User: What surface of this phosphatase does the nanobody cover? Here are the sequences.

Target: MTAAPTRDELRDHLLTHRIAGAVATPREDNLRKYAMFAERDPYHLFGLEPERVWTQGDVIKLMADRAGVSADPKFRAGQDHIDVDLTLDGLDRFADRLGVARERRQRVLVATGHPSTLLAVHLAFATGLREAGCEVIEAGAGWSYQASAQVGRKRRSIAYFGGVGVTAEGGSLVHTHSARPIRAALASLAGDGEPLPDLVVADHGWCGGAGQTGIDAIGFADSNDPALFIGEAEGMVQVAVPLDDGIAPRHYTPMSRYVLARAGLSGAL

Starting nanobody: QVQLQESGGGLVQPGGSLRLSCAASGTIADIETMGWYRQAPGKERELVASISRNDDVYYAESVEGRFTISRDNVKNTLYLQMNSLKPEDTAMYYCRDQPYNSWGQGTQVTVSS

Co-folded model of the target and the binder:
């Protein structure tokens, strides 16, 4: 059994592997995505419907405050940043909300729109919650929809791996921003007369779509994905943790151990 | 720079179908999102449907279940299949390359008996 890192050990780990600090996501990609969000491009909204008007300038200011990207609108290209202390503070808030779920034995839906990098992290959370007596919900399993226009094109469906919801297509797990899976999962619960989740632990459209519905939602987001931070500012998302979500999966293990320990959850699988 | 050209509009009876095409002058495979917008007289231009490079598809509530967006990355063409057309669908239809803010000239769709 490997002990959870201290906060300082985790800080050094996050910086070393560029999960925070000088991250791979460049300034010009951040700015382009903030502009697309400001134009309410659905791919960048993650199923959220912000109530206020957010200009690109407003998004830059928010992301500087919540993720630590450069606030300078004249900085147009190059190395941007995620403030590791904002990442750590977000992980603490994320873990504290998991601790509430543990104490109350809540109904939790765990999911990811980025399974290639985040499946194992979310599996650790789902396992810990289940072992602590929470109900880990697998709603909408097998629900499917046509992503492609043509008849005979591959369908996408909800699948669960160890209590973690993902989107599958043709035997593969796909990266998706869509909120359609979470909406279908919630509709399935309602159709079966089951209560909604108390908490959704996710990212991308799983997280944003849940938050839009009024369910407590906590999740991770990269610096080029402002939606969850906007949702947090408007009270639809309870915790948005800034981090690079495209890192090799094994490097998130110290982070998940830190979160589980702080939440009072076992990390044992 | 990508130039966009819409086609396939026309006059159709309620309940009918049309297929719109948007031919691009260059590659569309790496474009983050593309979409169809429409503008009826006296109204603001509204998003009808969009598709991302990883095939996330989005529809306006008024067209969901009736319209289908698709793309062909070999032909560099975006499509909108419109079924069960209603008089309310009457508008000028535009395709858009969101990241580069490129628009086509539009194609008119008119639904009347």
């Amino acid at each position: 059994m490997t002990a959870a890192p201290t906060r300082d050990e985790l800080r050094d780990h996050l910086l070393t592997h560029r999960i925070a600090g000088a991250v791979a996501t460049p300034r010009e990609d951040n700015l382009r995505k903030y502009a697309m969000f400001a134009e309410r491009d659905p791919y960048h909204l993650f199923g959220l419907e912000p109530e206020r008007v957010w200009t690109q300038g407003d998004v830059i200011k928010l992301m500087a405050d919540r993720a630590g990207v450069s606030a300078d609108p004249k900085f147009r290209a190059g190395q941007d940043h995620i403030d590791v202390d904002l990442t750590l503070d977000g992980l603490d808030r994320f873990a504290d909300r998991l601790g509430v779920a543990r104490e109350r034995r809540q109904r939790v839906l765990v999911a990811t729109g980025h399974p290639s990098t985040l499946l194992a992290v979310h599996l650790a959370f789902a396992t810990g919650l289940r072992e602590a007596g929470c109900e880990v919900i697998e709603a909408g399993a097998g629900w499917s929809y046509q992503a492609s226009a043509q008849v005979g094109r591959k369908r996408r469906s909800i699948a669960y791996f160890g209590g973690v919801g993902v989107t599958a297509e043709g035997g593969s797990l796909v990266h998706t921003h869509s909120a359609r899976p979470i909406r279908a999962a919630l509709a399935s619960l309602a159709g079966d007369g089951e209560p909604l989740p108390d908490l959704v632990v996710a990212d991308h459209g799983w997280c944003g779509g849940a938050g839009q519905t009024g369910i407590d939602a906590i999740g991770f987001a990269d610096s080029n994905d402002p939606a969850l931070f906007i949702g947090e500012a408007e009270g639809m998302v309870q915790v948005a943790v800034p981090l690079d979500d495209g890192i090799a999966p094994r490097h998130y293990t110290p982070m998940s151990r830190y979160v589980l320990a702080r939440a009072g959850l076992s990390g044992a699988l | 720079q990508v130039q966009l050209q819409e086609s396939g509009g026309g006059l159709v009876q309620p309940g009918g179908s049309l297929r719109l095409s948007c031919a691009a002058s260059g590659t569309i495979a790496d474009i983050e999102t593309m979409g169809w917008y429409r503008q009826a007289p006296g109204k603001e231009r509204e998003l009808v449907a969009s598709i991302s490079r990883n095939d996330d598809v989005y529809y306006a509530e008024s067209v969901e279940g009736r319209f289908t967006i698709s793309r062909d990355n070999v032909k560099n063409t975006l499509y909108l299949q419109m079924n069960s057309l209603k008089p309310e669908d009457t508008a000028m239809y535009y395709c858009r390359d969101q990241p580069y803010n490129s628009w086509g000239q539009g194609t008119q769709v008119t639904v009347s008996s």

Advisor: It covers a helical stretch bearing the target's K33, M36, E39, P42 and Y43, along with R156 on a strand and loops around A147 and T176. Numbering is sequential along each chain, with no antibody scheme. The structures and binding effects here all come from computation, so they are plausible estimates, not measurements.

User: The first step makes the substitutions E32->N in CDR1 and Y58->V in CDR2. What happens?

Advisor: The binder's E32 forms a salt bridge with target K33 and lies against M36, Y43 and H44, while its Y58 rests on target P42 and Y43. The variant ranks far worse than the start and has no reliable pose. Losing either the charge or the aromatic surface could be responsible.

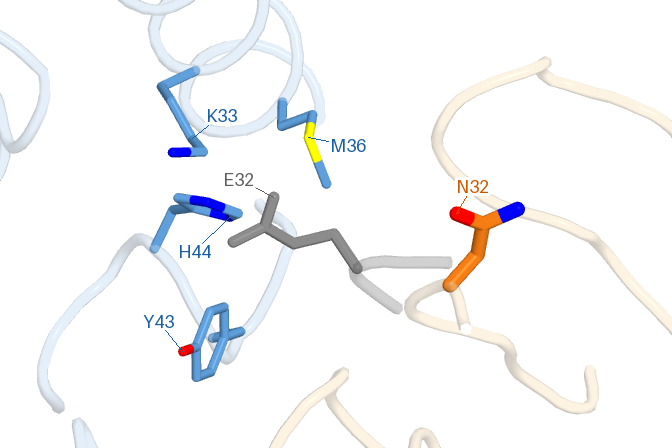
E32->N overlaid on the earlier pose, with the old side chain gray, the new one orange, and target K33, M36, Y43 and H44 blue. Throughout, dashed lines are the polar contacts of just the one model drawn; the discussion ignores those that don't recur across predictions.

User: What about S52->Y, N54->L and D56->Y, all in CDR2?

Advisor: S52 sits against target Y43, and N54 hydrogen-bonds to Y43 and, through the backbone, to R156. D56 pairs with target R156, touches Y43, and hydrogen-bonds to T176 and the H177 backbone. Predicted affinity is far lower, and no convincing complex forms. Bulky replacements probably disrupt this polar network, though their effects cannot be separated.

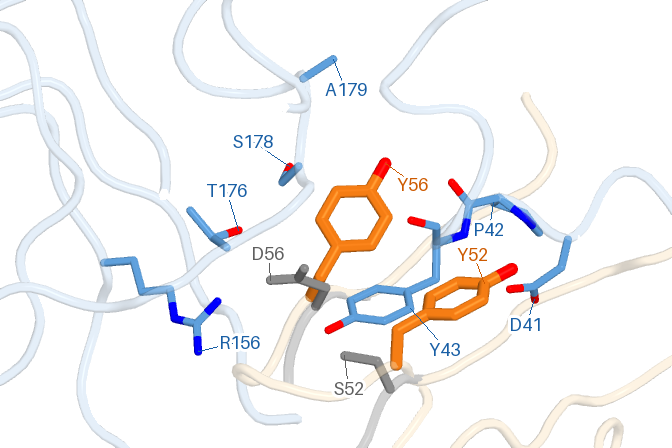
D56->Y and S52->Y overlaid on the earlier pose, near target Y43, R156 and T176.

User: And N54->D, with Q98->S and P99->A in CDR3?

Advisor: N54 has the bonds just described. Q98 and P99 both lean on target M36, and Q98 hydrogen-bonds to E39. This design ranks better and becomes the running best. D54 keeps the old bonds and adds one to target H175, while S98 only grazes M36 and D41, and A99 grazes target R32. A carboxylate plausibly suits the neighborhood of H175 and R156, but the credit belongs to the whole set.

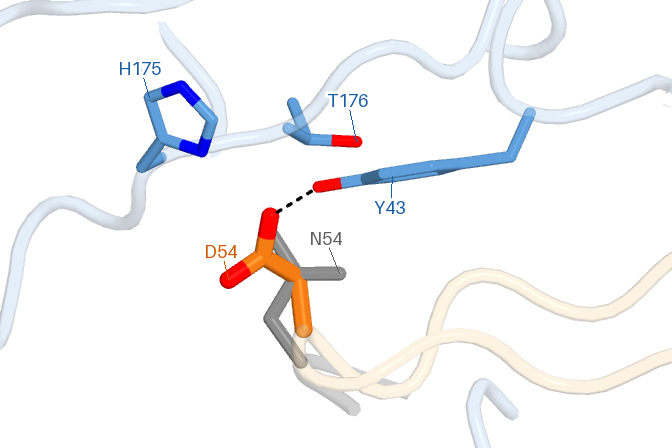
N54->D beside target Y43, H175 and T176.

User: What does Y100->K do on that background?

Advisor: Y100, in CDR3, has no lasting contact with the target. The ranking is about unchanged, so the running best stays. K100 makes no lasting contact either, which may explain the indifference. Elsewhere, binder D54 settles against H175, and binder E32 leaves M36 and nears target D29.

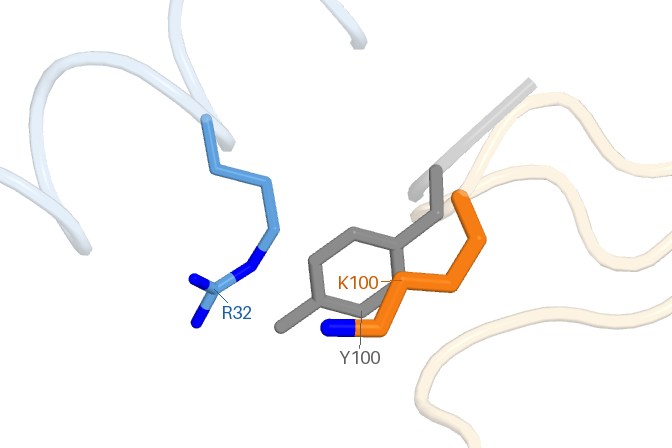
Y100->K with target R32.

User: Suppose Y58->R is combined with R96->Y.

Advisor: Y58 rests on target P42, and R96 in CDR3 forms a salt bridge with target E39. The pair is predicted to weaken binding greatly. The nanobody adopts a different pose, with Y96 against target P26 and D29 and R58 holding nothing steadily. Removing both a charge pair and a ring contact probably leaves the original placement poorly supported.

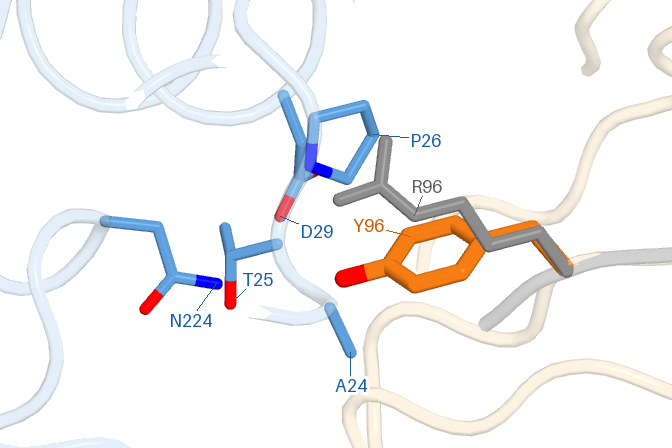
R96->Y near target P26 and D29, with the old binder overlaid on the new pose.

User: How does T33->L in CDR1 fare?

Advisor: The binder's T33 touches and hydrogen-bonds to target D41. Predicted affinity is higher, and leucine joins the running best. L33 lies against target Y43, suggesting that nonpolar contact with this ring is worth more than the bond to D41. The neighbors adjust too. Binder E32 gains a hydrogen bond to Y43 as D54 loses its own, E32 leaves M36 and H44, and binder R96 reaches M36.

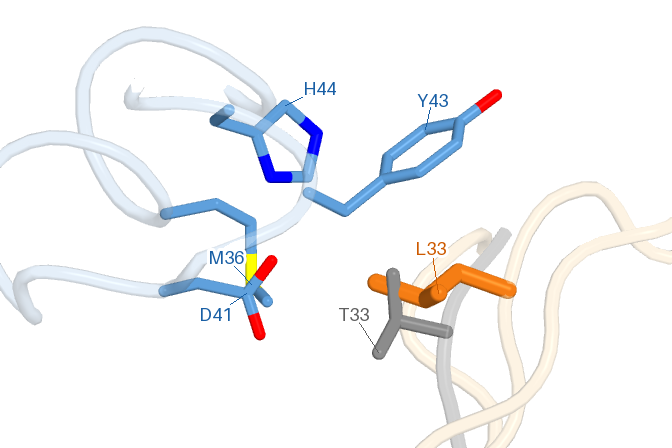
T33->L among target M36, D41, Y43 and H44.

User: Now S98->N together with Y100->K?

Advisor: S98 at this point lies against target M36, and Y100 is still free of steady contacts. The variant ranks about level with the running best and is not kept. N98 touches M36 as serine does, and K100 finds no partner, so the interface seems little altered.

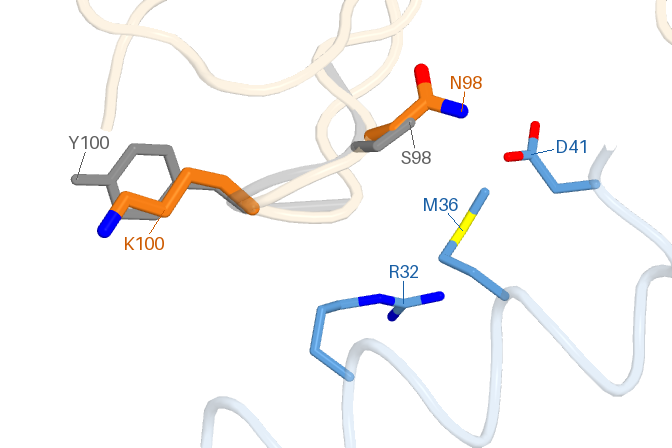
S98->N and Y100->K near target R32, M36 and D41.

User: What about D56->N with S98->K?

Advisor: D56 holds target R156, T176 and H177 and touches Y43, while S98 meets M36. This ranks far worse, with no dependable pose. Asparagine is close to aspartate in size but cannot make the salt bridge, a plausible cause. The long, charged lysine could also contribute.

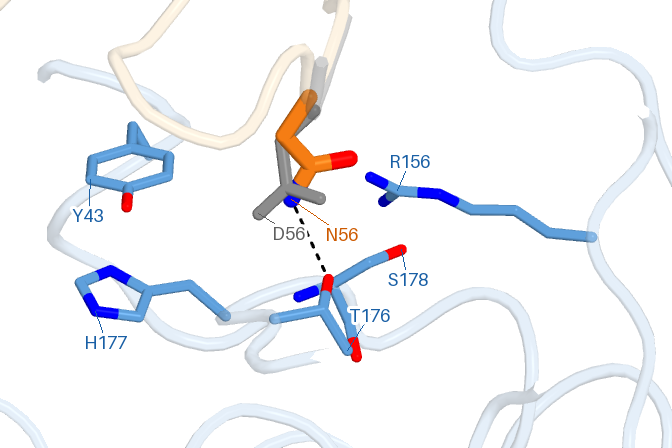
D56->N with target Y43, R156, T176 and H177.

User: And D56->N with Y58->L and R96->I?

Advisor: Besides D56's network, these touch Y58's contact with target P42 and Y43, and R96's with M36 and E39. Predicted affinity falls steeply, and the complex has no trustworthy placement. Both salt bridges and an aromatic ring go at once, so no single loss can be blamed.

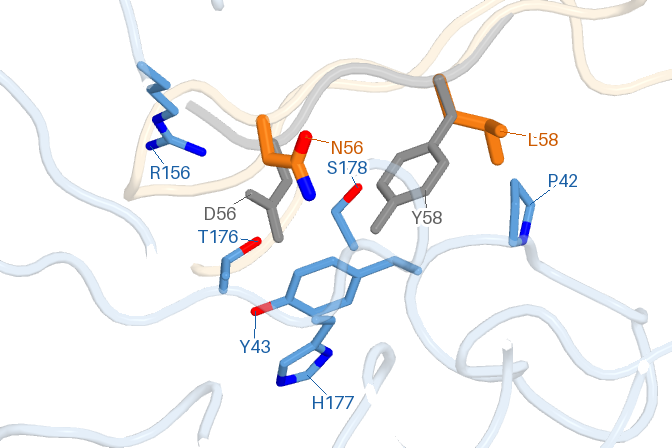
D56->N and Y58->L overlaid on the earlier pose, near target P42, Y43, R156 and T176.

User: E32->D keeps the charge and shortens the side chain. What is the result?

Advisor: In the running best, binder E32 pairs with target R32 and K33, touches and hydrogen-bonds to Y43, and sits near the like-charged D29. The substitution is predicted to weaken binding. D32 keeps the K33 bridge and remains near D29, but loses R32 and Y43. A new backbone bond between binder A99 and target R32 does not make up for it. Glutamate's extra reach appears to matter.

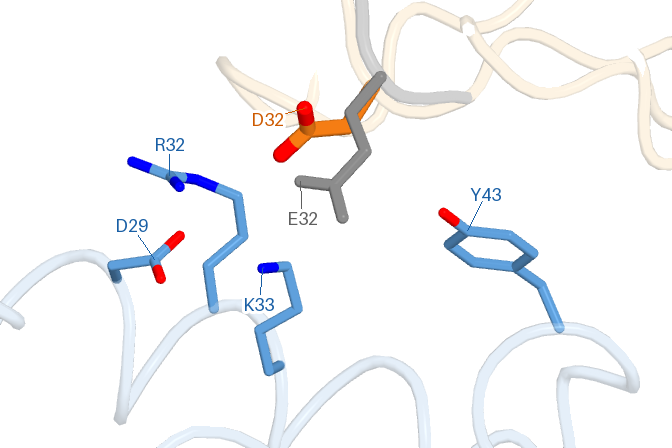
E32->D among target D29, R32, K33 and Y43.

User: How about A99->D with Y100->K?

Advisor: A99 only brushes target R32, and Y100 has no steady partner. The pair ranks better, and both enter the running best. D99 still only brushes R32 and K100 stays unengaged, so the contacts do not explain the gain. Attraction between D99 and the arginine is conceivable, particularly as K100 makes little difference in earlier steps, but D99 is not tested alone.

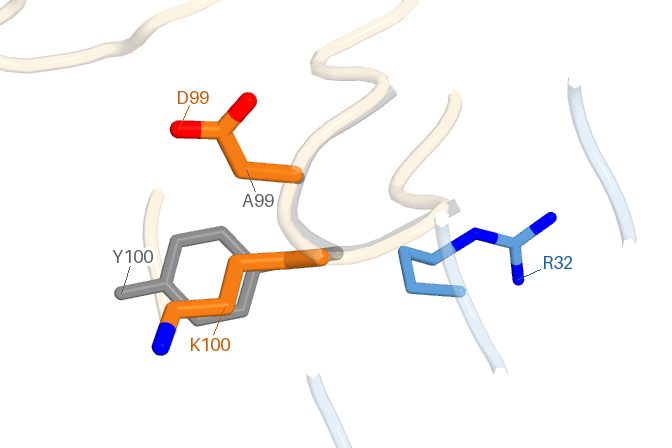
A99->D and Y100->K near target R32.

User: What does S98->W do?

Advisor: S98 lies against target M36. With tryptophan, predicted affinity is much lower. W98 touches both M36 and E39, and binder S70 meets target A149, but the binder's E32 and Y58 lose contacts with Y43 and its V57 leaves S148. The large ring probably pushes the nanobody out of a better fit.

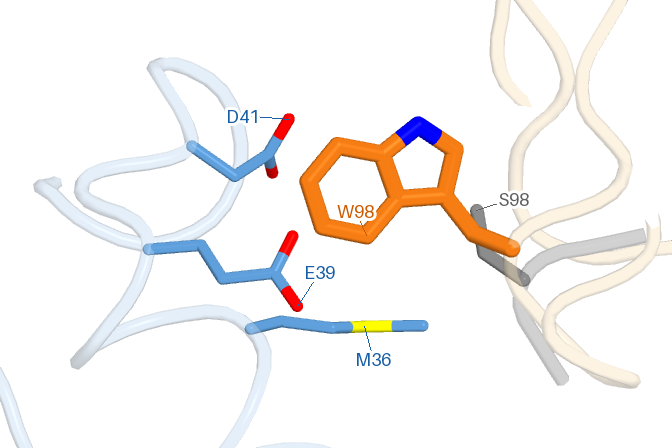
S98->W beside target M36, E39 and D41.

User: And R96->G on its own?

Advisor: R96 bridges to target E39 and lies on M36, though it is close to the positive target R32. The variant ranks worse. G96 has no stable contact, the pose shifts, and binder E32 loses its bonds to K33 and Y43. New contacts with target R153, D41 and A149 do not compensate. The arginine seems to help hold the wider interface in place.

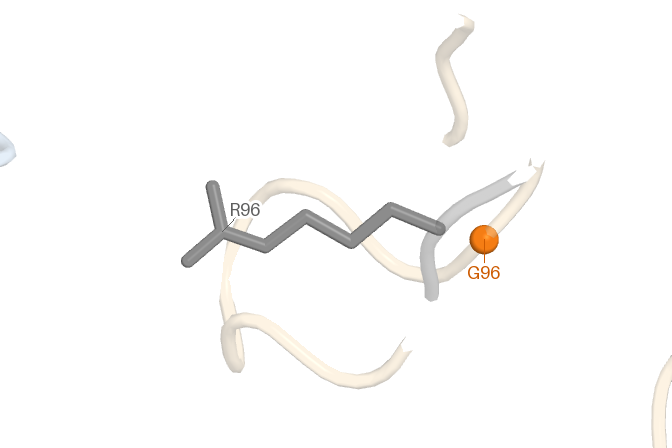
R96->G with the old binder overlaid on the new pose and no target residue near enough to draw.

User: What if the substitution is R96->Y alone?

Advisor: It replaces the same contacts with target E39 and M36, and is predicted to weaken binding sharply. Y96 hydrogen-bonds to target R32 in a shifted pose. Binder D54 gains bonds to R156 and T176, but binder R53 nears the like-charged R156, and E32 again loses K33 and Y43. Since both glycine and tyrosine do worse, the missing positive charge is a likelier common cause than size.

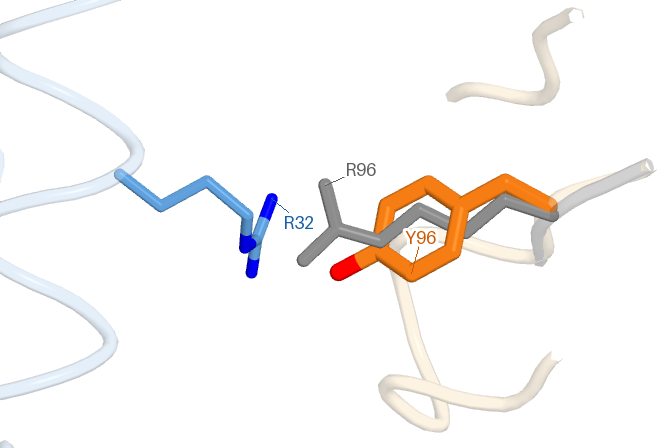
R96->Y near target R32, with the old binder overlaid on the new pose.

User: How does S52->E fare?

Advisor: S52 is tucked against target Y43. Glutamate ranks far worse and yields no reliable pose. It may be too large here, as tyrosine may be in the earlier combination, and it adds a negative charge to a loop already carrying D54, D55 and D56.

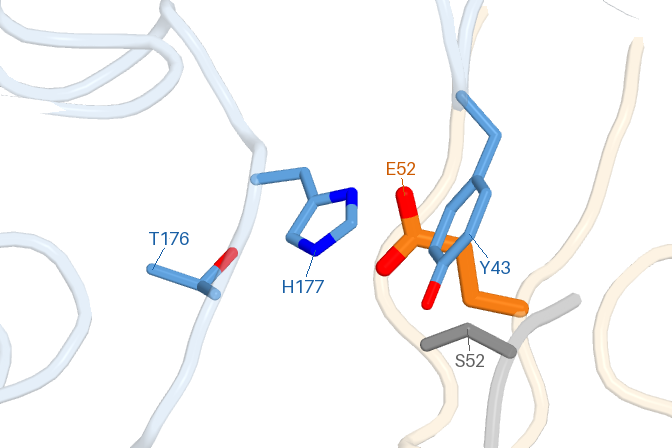
S52->E with target Y43, T176 and H177.

User: Consider L33->A, S50->R and D55->Y together.

Advisor: L33 rests on target Y43, while in CDR2 S50 skims D41 and D55 touches S148. Predicted affinity drops a long way. R50 forms a salt bridge with target D41, Y55 spreads over S148, Q150 and R153, and binder D54 regains its bond to Y43. However, A33 only grazes M36 and D41, and binder E32 also lets go of Y43. Uncovering that ring may outweigh the gains, though no substitution is isolated.

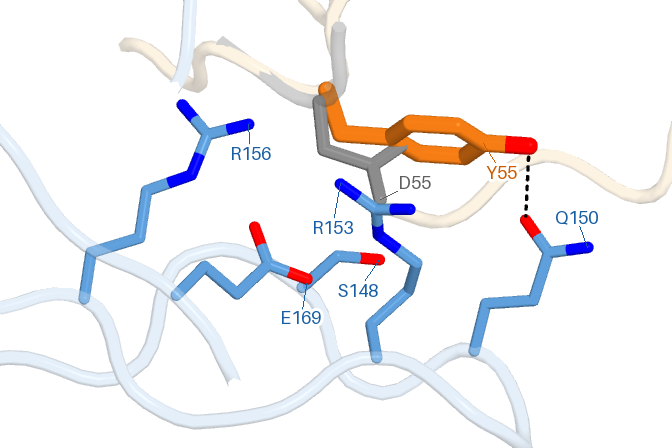
D55->Y near target S148, Q150 and R153.

User: And I51->Q, D55->Y and R96->L?

Advisor: I51 in CDR2 makes faint contact with target Q150, D55 touches S148, and R96 holds E39 and M36. This ranks far worse than the running best. Y55 covers target A147, S148 and A149, but Q51 has no steady partner and L96 merely skims target R32. Binder D56 also slips off Y43, and S98 off M36. Losing the E39 bridge fits the other results at position 96, although the other two substitutions may add to the cost.

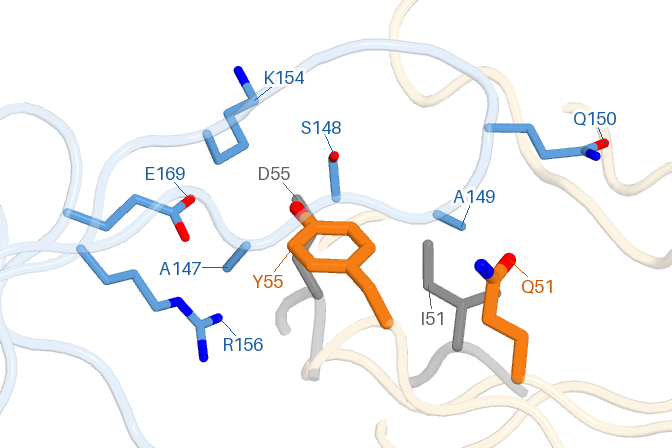
D55->Y and I51->Q near target A147, S148, A149 and Q150.

User: Which design is best overall, and what does this target want from a binder?

Advisor: The best carries T33->L, N54->D, Q98->S, P99->D and Y100->K. It ranks far better than the start, and its interface is predicted with confidence.

Final nanobody: QVQLQESGGGLVQPGGSLRLSCAASGTIADIELMGWYRQAPGKERELVASISRDDDVYYAESVEGRFTISRDNVKNTLYLQMNSLKPEDTAMYYCRDSDKNSWGQGTQVTVSS

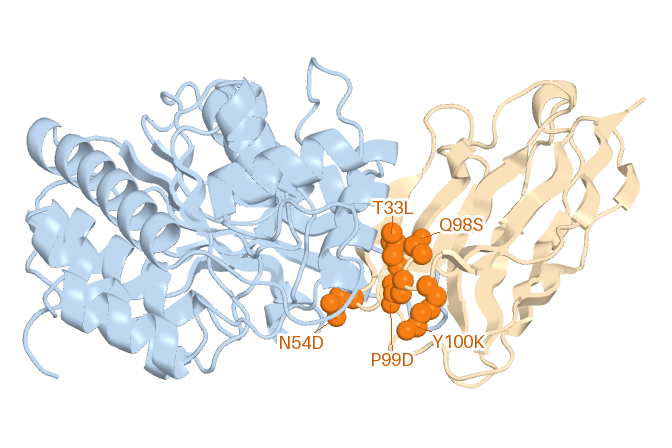
The final complex, with the target pale blue, the binder pale orange, and side chains that differ from the start as orange spheres.

The predictions favor a snug fit around target Y43, supplied by the binder's leucine at 33, small serine at 52 and tyrosine at 58, which also covers P42 alongside framework L47. Around this they favor matched charges: binder E32, long enough to reach both K33 and Y43; R96 for E39; and D56 for R156 and the T176 loop, with D54 bonding to H175. The evidence for L33, E32, S52 and R96 comes from single substitutions, whereas that for D54, D56 and Y58 comes only from combinations.

In CDR3, the predictions favor a small polar residue at 98 against target M36 and possibly an acid at 99, while 100 tolerates tyrosine or lysine. They disfavor bulk at 52 or 98, shortening E32, removing the charges that form the salt bridges, and trading coverage of Y43 for new contacts at the rim.